Interviewer: The target is the NifU C-terminal domain-containing protein from Candidatus Komeilibacteria, a NIF system FeS cluster assembly protein.
Target sequence: MKKKIESILARIRPALNFDGGDIELIKIDAKNRAVFIRFTGMCSHCSISEITLKHLVEREIKRSFPSIATIVAVS
Starting antibody, heavy then light, each chain numbered straight through: VH: EVQLQQSGAEIVRSGASVKLSCAASGFTLSRAVVHWVKQRPEQGLEWIGWIVPLLDIEAYAPKFQGKATMTADTSSNTAYLQLSRLTSEDTAVYFCNGRRIFLKRPYIDYWGQGTTLTVSS VL: DVLMTQTPLSLPVSLGDQASISCRSSQSLVYSNGTNALEWYLQKPGQSPKLLIYKASIRFSGVPDRFSGSGSGTDFTLKISRVEAEDLGVYYCFQLVQDPATFGGGTKLEIK
Everything here, structures and binding effects alike, comes from a model's predictions; nothing has been tested at the bench.
The first mutant is heavy L103S. Does the swap do anything to binding at all?

Designer: L103 sits in the third heavy loop, CDR-H3, and only grazes the target's G41, M42 and C43. Yes, the swap is predicted to weaken binding, so L103 stays. The model can't place the mutant with confidence, so there are no new contacts to read. Serine is small, and may simply offer this stretch of the target too little to hold.

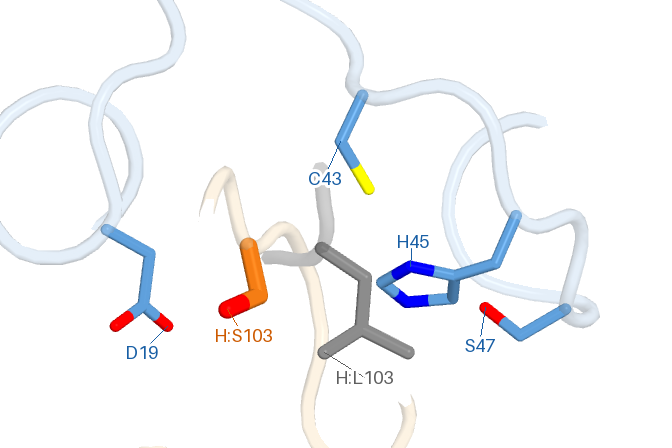
Heavy L103S, with the old side chain in gray, the new one in orange and the target's D19, C43, H45 and S47 in blue. Throughout, dashed lines are the polar contacts of just the one model drawn; the text follows the consensus of the predictions, so the two can differ.

Interviewer: The next mutant combines three heavy swaps: L54I, L55I and L103E. Would they disrupt binding to the target?

Designer: L54 and L55 are in CDR-H2, where they rest on the target's A15 and I12 respectively. L103 is the lightly touching residue from before. No, binding looks undisturbed in the prediction: the mutant ranks about level, and the starting design remains the running best. I54 and I55 keep their neighbors, and E103 now sits against S49. Elsewhere, heavy F102 loses A15 but gains G21. Leucine and isoleucine are both greasy and alike in size, which probably helps explain the small effect.

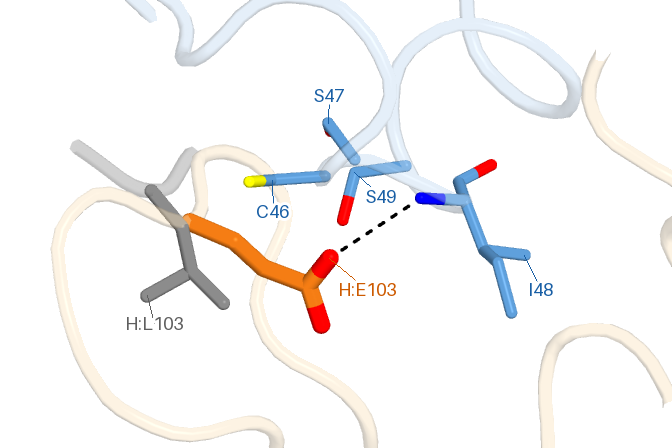
Heavy L103E beside the target's C46, S47, I48 and S49.

Interviewer: Now heavy R31K, I101N and F102Y together. Describe the change in predicted affinity.

Designer: R31, in CDR-H1, packs against the target's F18 and forms a salt bridge with D19. In CDR-H3, I101 packs on L53, and F102 covers A15, L16 and D19. Predicted affinity falls, and none of the three is kept. The model finds no pose it trusts for this mutant. One plausible cost is I101N, which points a polar side chain at greasy L53, but the swaps came together and can't be told apart.

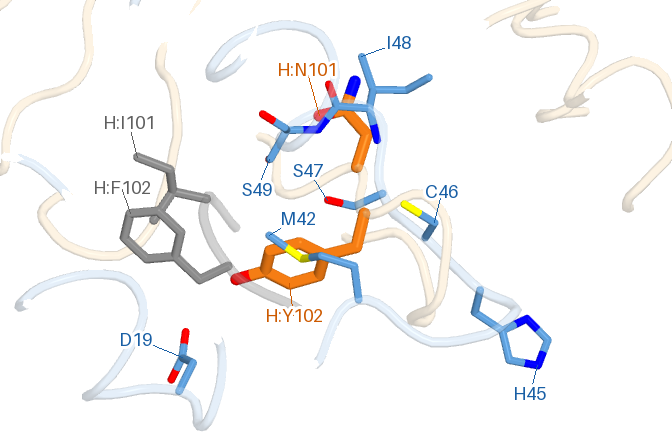
Heavy F102Y and I101N, laid onto the earlier design's pose, with the target's D19, M42, H45, C46, S47, I48 and S49.

Interviewer: Over to the light chain, with D99Y alone. Does it do anything to binding at all?

Designer: D99 is in CDR-L3 and lies against the target's H55, on a helix. Yes, the model expects weaker binding, and D99 stays for now. The predicted pose isn't reliable enough to show what Y99 would touch, so the contacts don't explain the loss.

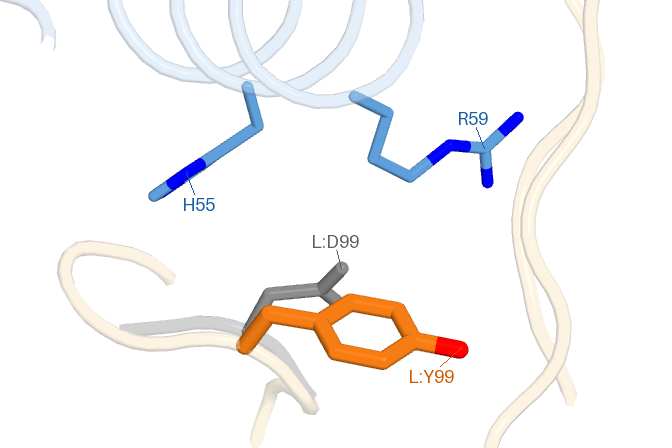
Light D99Y, laid onto the earlier design's pose, with the target's H55 and R59.

Interviewer: Back in CDR-H3, would heavy I101L with L103P disrupt binding?

Designer: I101 packs on the target's L53, while L103 still makes only glancing contact with G41, M42 and C43. No, the pair is predicted to enhance binding, and both swaps join the running best. L101 now covers L56 as well as L53. P103 settles against M42, S49 and E50, and its backbone hydrogen-bonds with the backbone of C43. The wider greasy contact probably helps, though nothing here separates the two swaps.

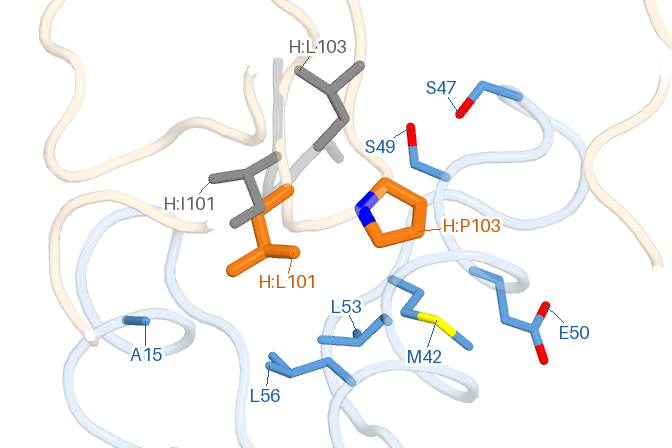
Heavy L103P and I101L with the target's A15, M42, S47, S49, E50, L53 and L56.

Interviewer: On that background, take heavy E58W and Y107Q with light Y31F. Describe the change in predicted affinity.

Designer: Heavy E58, in CDR-H2, just brushes the target's R59. Heavy Y107, in CDR-H3, hydrogen-bonds to the backbone of H45 and packs on C46 and S47. Light Y31, in CDR-L1, packs on E50, I51 and K54. Predicted affinity falls steeply, and all three swaps are dropped. No dependable pose comes out. The mutant gives up a negative charge near R59, an aromatic ring at 107 and a hydroxyl at light 31; any of these could matter, and the result doesn't say which.

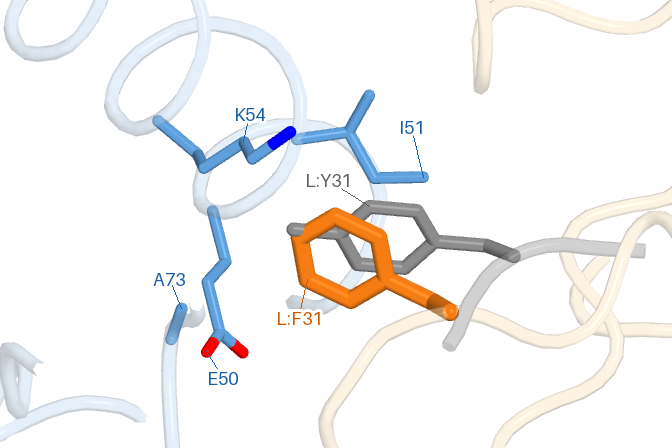
Light Y31F with the target's E50, I51, K54 and A73.

Interviewer: Next, heavy L55F and I57F with light N33T. Do they do anything to binding at all?

Designer: In CDR-H2, L55 packs on the target's I12 and A15, and I57 on L56 and E60. Light N33, in CDR-L1, barely meets E50. Yes, binding is predicted to strengthen, and all three are carried forward. F55 keeps both neighbors and adds L56, F57 stays on L56, and T33 packs on V74. The heavy R100 salt bridge with D19 disappears, yet the mutant still ranks higher. The larger ring at 55 likely covers more greasy surface, but the gain belongs to the trio.

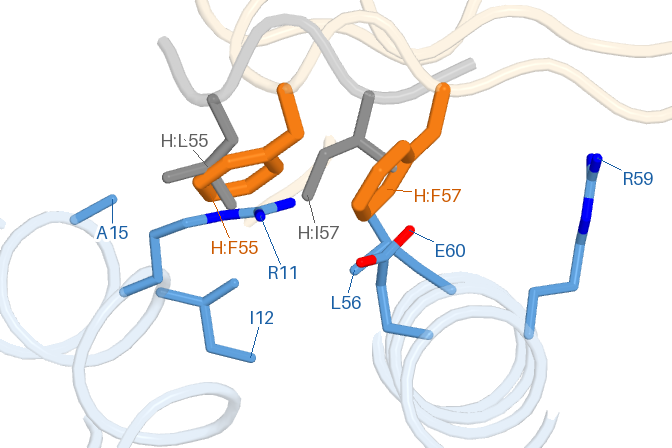
Heavy L55F and I57F with the target's R11, I12, A15, L56, R59 and E60.

Interviewer: Would heavy V33A plus light S32T disrupt binding?

Designer: Heavy V33, in CDR-H1, packs on the target's T52. Light S32, in CDR-L1, hydrogen-bonds to the backbone of A73. Yes, binding is predicted to suffer, and the running best is unchanged. A33 hardly reaches T52. T32 packs on A73 but no longer makes the hydrogen bond. A smaller side chain on one side and a lost hydrogen bond on the other are both reasonable suspects.

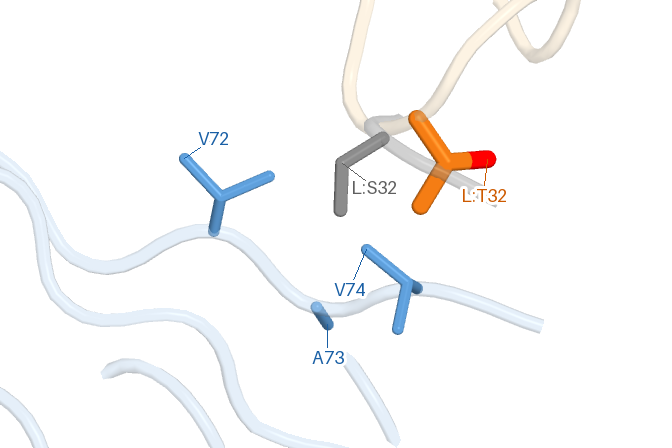
Light S32T with the target's V72, A73 and V74.

Interviewer: Light position 99 again, this time D99L. Describe the change in predicted affinity.

Designer: In the current running best, D99 only skims the target's H55. Predicted affinity rises, and L99 is kept. It packs properly on H55, and heavy F57 now touches that histidine too. The backbones of heavy F55 and D56 pick up hydrogen bonds to R59, while that of E58 loses its own. This swap is alone, so it earns the credit: a greasy side chain probably suits the face of H55 better than a charged one.

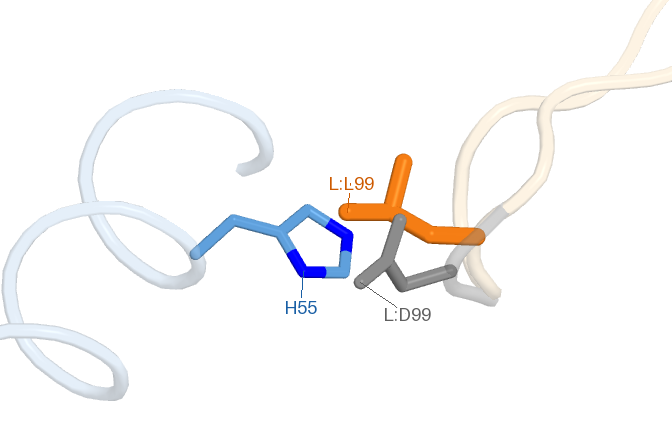
Light D99L with the target's H55.

Interviewer: Do heavy F102V and light L96I do anything to binding at all?

Designer: Heavy F102 packs on the target's L16, D19 and L53. Light L96, in CDR-L3, packs on I51, and its backbone hydrogen-bonds to H55. Yes, the model predicts stronger binding, and both swaps go into the running best. V102 keeps L16 and D19 but lets go of L53. I96 touches both I48 and I51, though its backbone hydrogen bond is gone. The extra greasy contact at I48 may outweigh that loss; the two swaps remain untested apart.

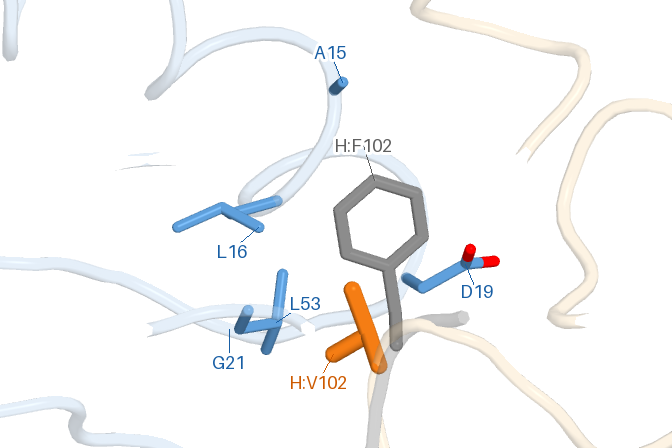
Heavy F102V with the target's A15, L16, D19, G21 and L53.

Interviewer: Would heavy R31S and V52F, with light L99S, disrupt binding?

Designer: Heavy R31 holds the target's F18 and its salt bridge with D19. Heavy V52, in CDR-H2, barely touches T52, and light L99 packs on H55. Yes, binding is predicted to be badly disrupted, and nothing is kept. F52 does gain T52 and L56, but S31 and S99 only graze their old partners. Losing the charge pairing with D19 is a likely part of the cost, though this mutant can't apportion it.

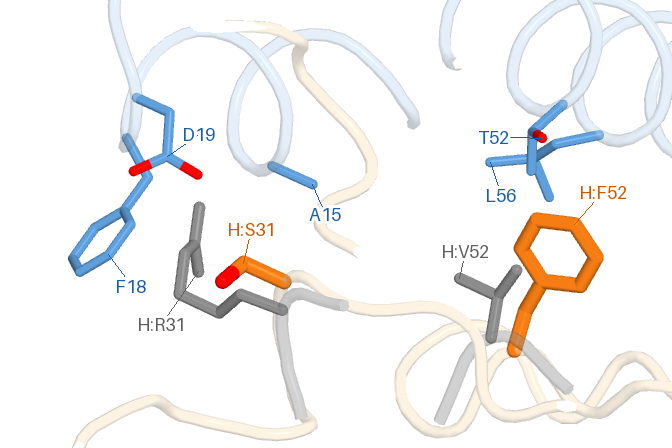
Heavy R31S and V52F with the target's A15, F18, D19, T52 and L56.

Interviewer: Then take light L99S by itself. Describe the change in predicted affinity.

Designer: L99 is still packed on the target's H55. Predicted affinity falls, plainly but less drastically than with the trio, so L99 stays. S99 scarcely touches H55, and light F94 and heavy R99 both lose I48. Serine is probably too small and polar to replace leucine here. This swap can therefore account for part of the previous loss, with the rest tied to R31S, V52F or the combination.

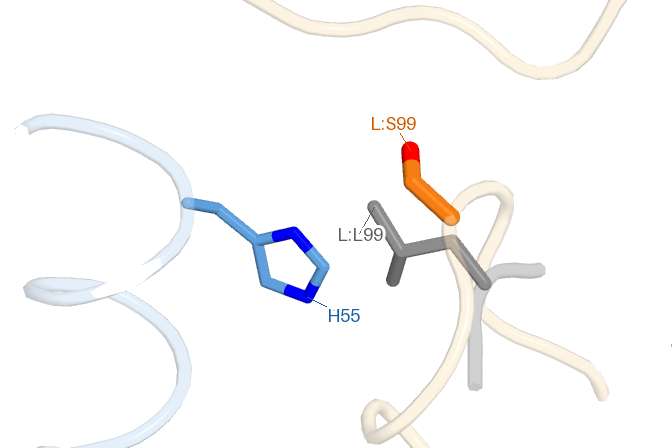
Light L99S with the target's H55.

Interviewer: Do heavy R31Y and R100V do anything to binding at all?

Designer: R31 packs on the target's F18 and pairs with D19. R100, in CDR-H3, hydrogen-bonds to S49 through its backbone. Yes, they are predicted to weaken it severely, and both arginines stay. Heavy Y31 still packs on F18 but has no salt bridge, while V100 keeps its backbone hydrogen bond. An uncharged tyrosine can't replace arginine's pairing with D19, which may be the larger problem, but R100V isn't cleared.

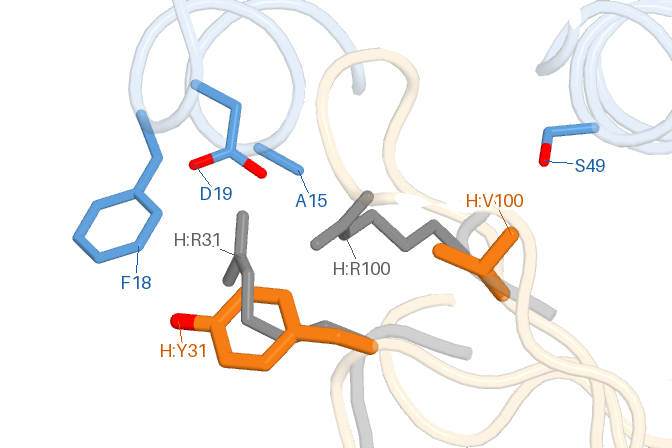
Heavy R31Y and R100V with the target's A15, F18, D19 and S49.

Interviewer: Would heavy F57N and Y107F, with light I96V, disrupt binding?

Designer: Heavy F57 packs on the target's H55, L56 and R59. Heavy Y107 packs on C46 and S47, and light I96 on I48 and I51. Yes, the model predicts a large loss, and the running best stands. N57 keeps L56 and gains a hydrogen bond to E60, but leaves H55 and R59. F107 holds its neighbors, and V96 loses I51. Smaller side chains at 57 and 96 likely give up useful packing; the share of each is unknown.

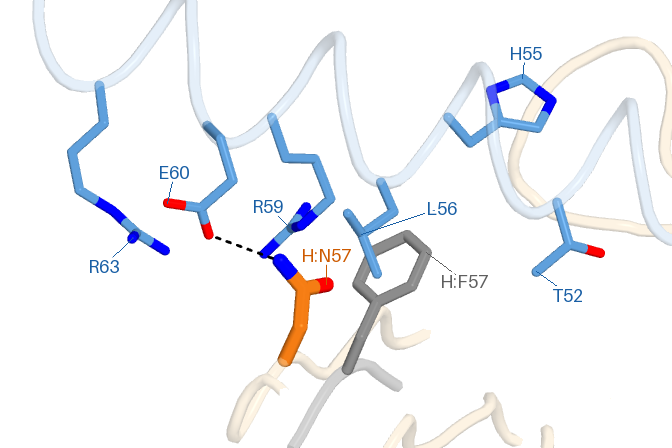
Heavy F57N with the target's T52, H55, L56, R59, E60 and R63.

Interviewer: F57N returns, now with light V97G. Describe the change in predicted affinity.

Designer: F57 spans the target's H55, L56 and R59, whereas light V97, in CDR-L3, barely touches I51. Predicted affinity falls sharply again, and neither swap is kept. N57 holds L56 and R59 but not H55, and G97 has no lasting contact. Light T33 also comes away from A73 and V74. Losing the aromatic ring at 57 is a fair suspect, since F57N is common to both failures, but it has not been tried alone.

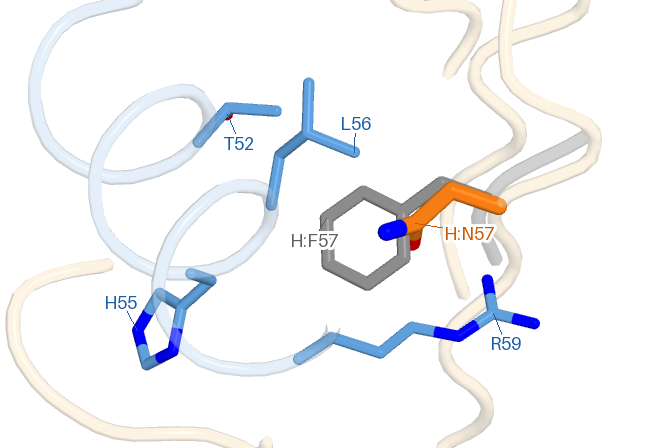
Heavy F57N with the target's T52, H55, L56 and R59.

Interviewer: Do heavy F57L and light I96L do anything to binding at all?

Designer: The old residues are F57, on the target's H55, L56 and R59, and I96, on I48 and I51. Yes, they are predicted to weaken it, and both originals remain. L57 touches only L56, and L96 only I48. Leucine is greasy but has no ring, so greasiness alone may not be enough at 57. The two swaps are again entangled.

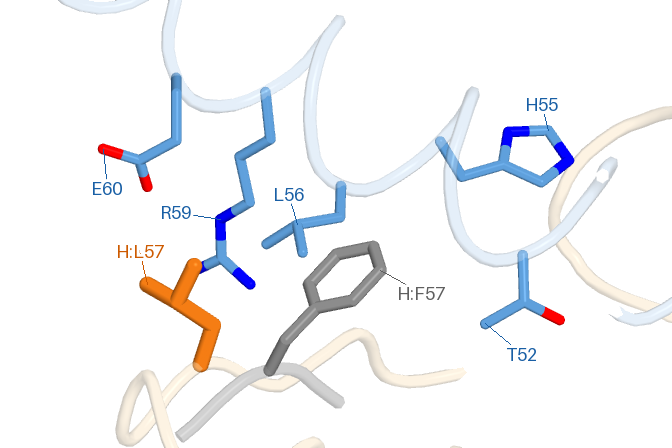
Heavy F57L with the target's T52, H55, L56, R59 and E60.

Interviewer: And heavy F57G alone: would it disrupt binding?

Designer: The same three target residues, H55, L56 and R59, are at stake. Yes, binding is predicted to weaken, and F57 stays. G57 barely brushes L56 and R59, and the backbone of heavy F55 loses its hydrogen bond to R59. Glycine has no side chain to pack, the likeliest reason. With no other swap present, this loss belongs to position 57.

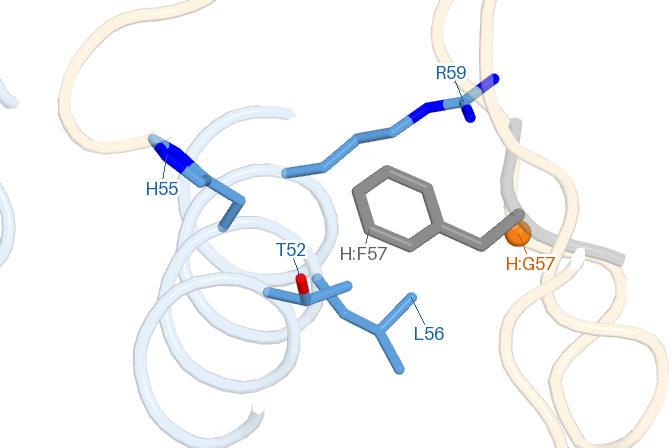
Heavy F57G with the target's T52, H55, L56 and R59.

Interviewer: So which design finishes as the overall best?

Designer: The one carrying heavy L55F, I57F, I101L, F102V and L103P, with light N33T, L96I and D99L. It is predicted to bind far better than the start, in a pose the model trusts.
Final heavy and light chains: VH: EVQLQQSGAEIVRSGASVKLSCAASGFTLSRAVVHWVKQRPEQGLEWIGWIVPLFDFEAYAPKFQGKATMTADTSSNTAYLQLSRLTSEDTAVYFCNGRRLVPKRPYIDYWGQGTTLTVSS VL: DVLMTQTPLSLPVSLGDQASISCRSSQSLVYSTGTNALEWYLQKPGQSPKLLIYKASIRFSGVPDRFSGSGSGTDFTLKISRVEAEDLGVYYCFQIVQLPATFGGGTKLEIK

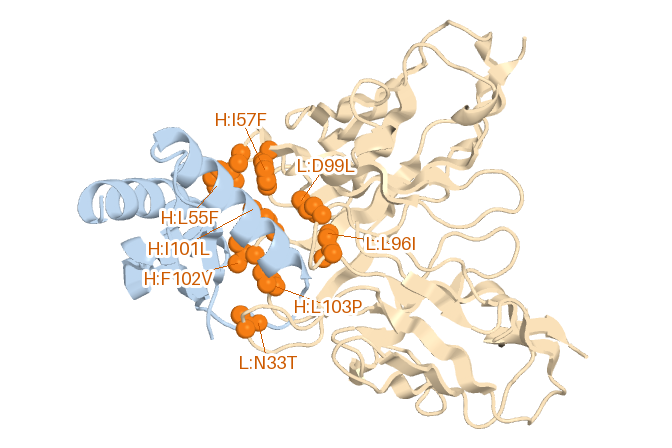
The whole final complex, target in pale blue and binder in pale orange, with the side chains that differ from the start as orange spheres.

Interviewer: What does this target want from a binder?

Designer: The predictions favor greasy side chains over the target's helices, framed by a few polar anchors. On the heavy chain, position 57 wants an aromatic ring across H55, L56 and R59: glycine loses alone, and asparagine and leucine lose in company. Phenylalanine at 55 suits I12, A15 and L56, and leucine at 101 suits L53, though both arrived alongside other swaps.

On the light chain, position 99 wants leucine against H55; aspartate, serine and tyrosine all look poorer. Isoleucine at 96 fits I48 and I51, with less certainty, because its swaps were never isolated.

Among the anchors, keep heavy R31, which packs on F18 and pairs with D19. Lysine, serine and tyrosine there all sit in losing mutants, though never alone. Heavy Y107 also looks worth keeping, with the same caution, and so does light S32, for its hydrogen bond to the backbone of A73. At heavy 103, avoid serine; proline came in with a gain.

Above all, avoid shrinking the side chains that cover H55, or putting polar ones in their place.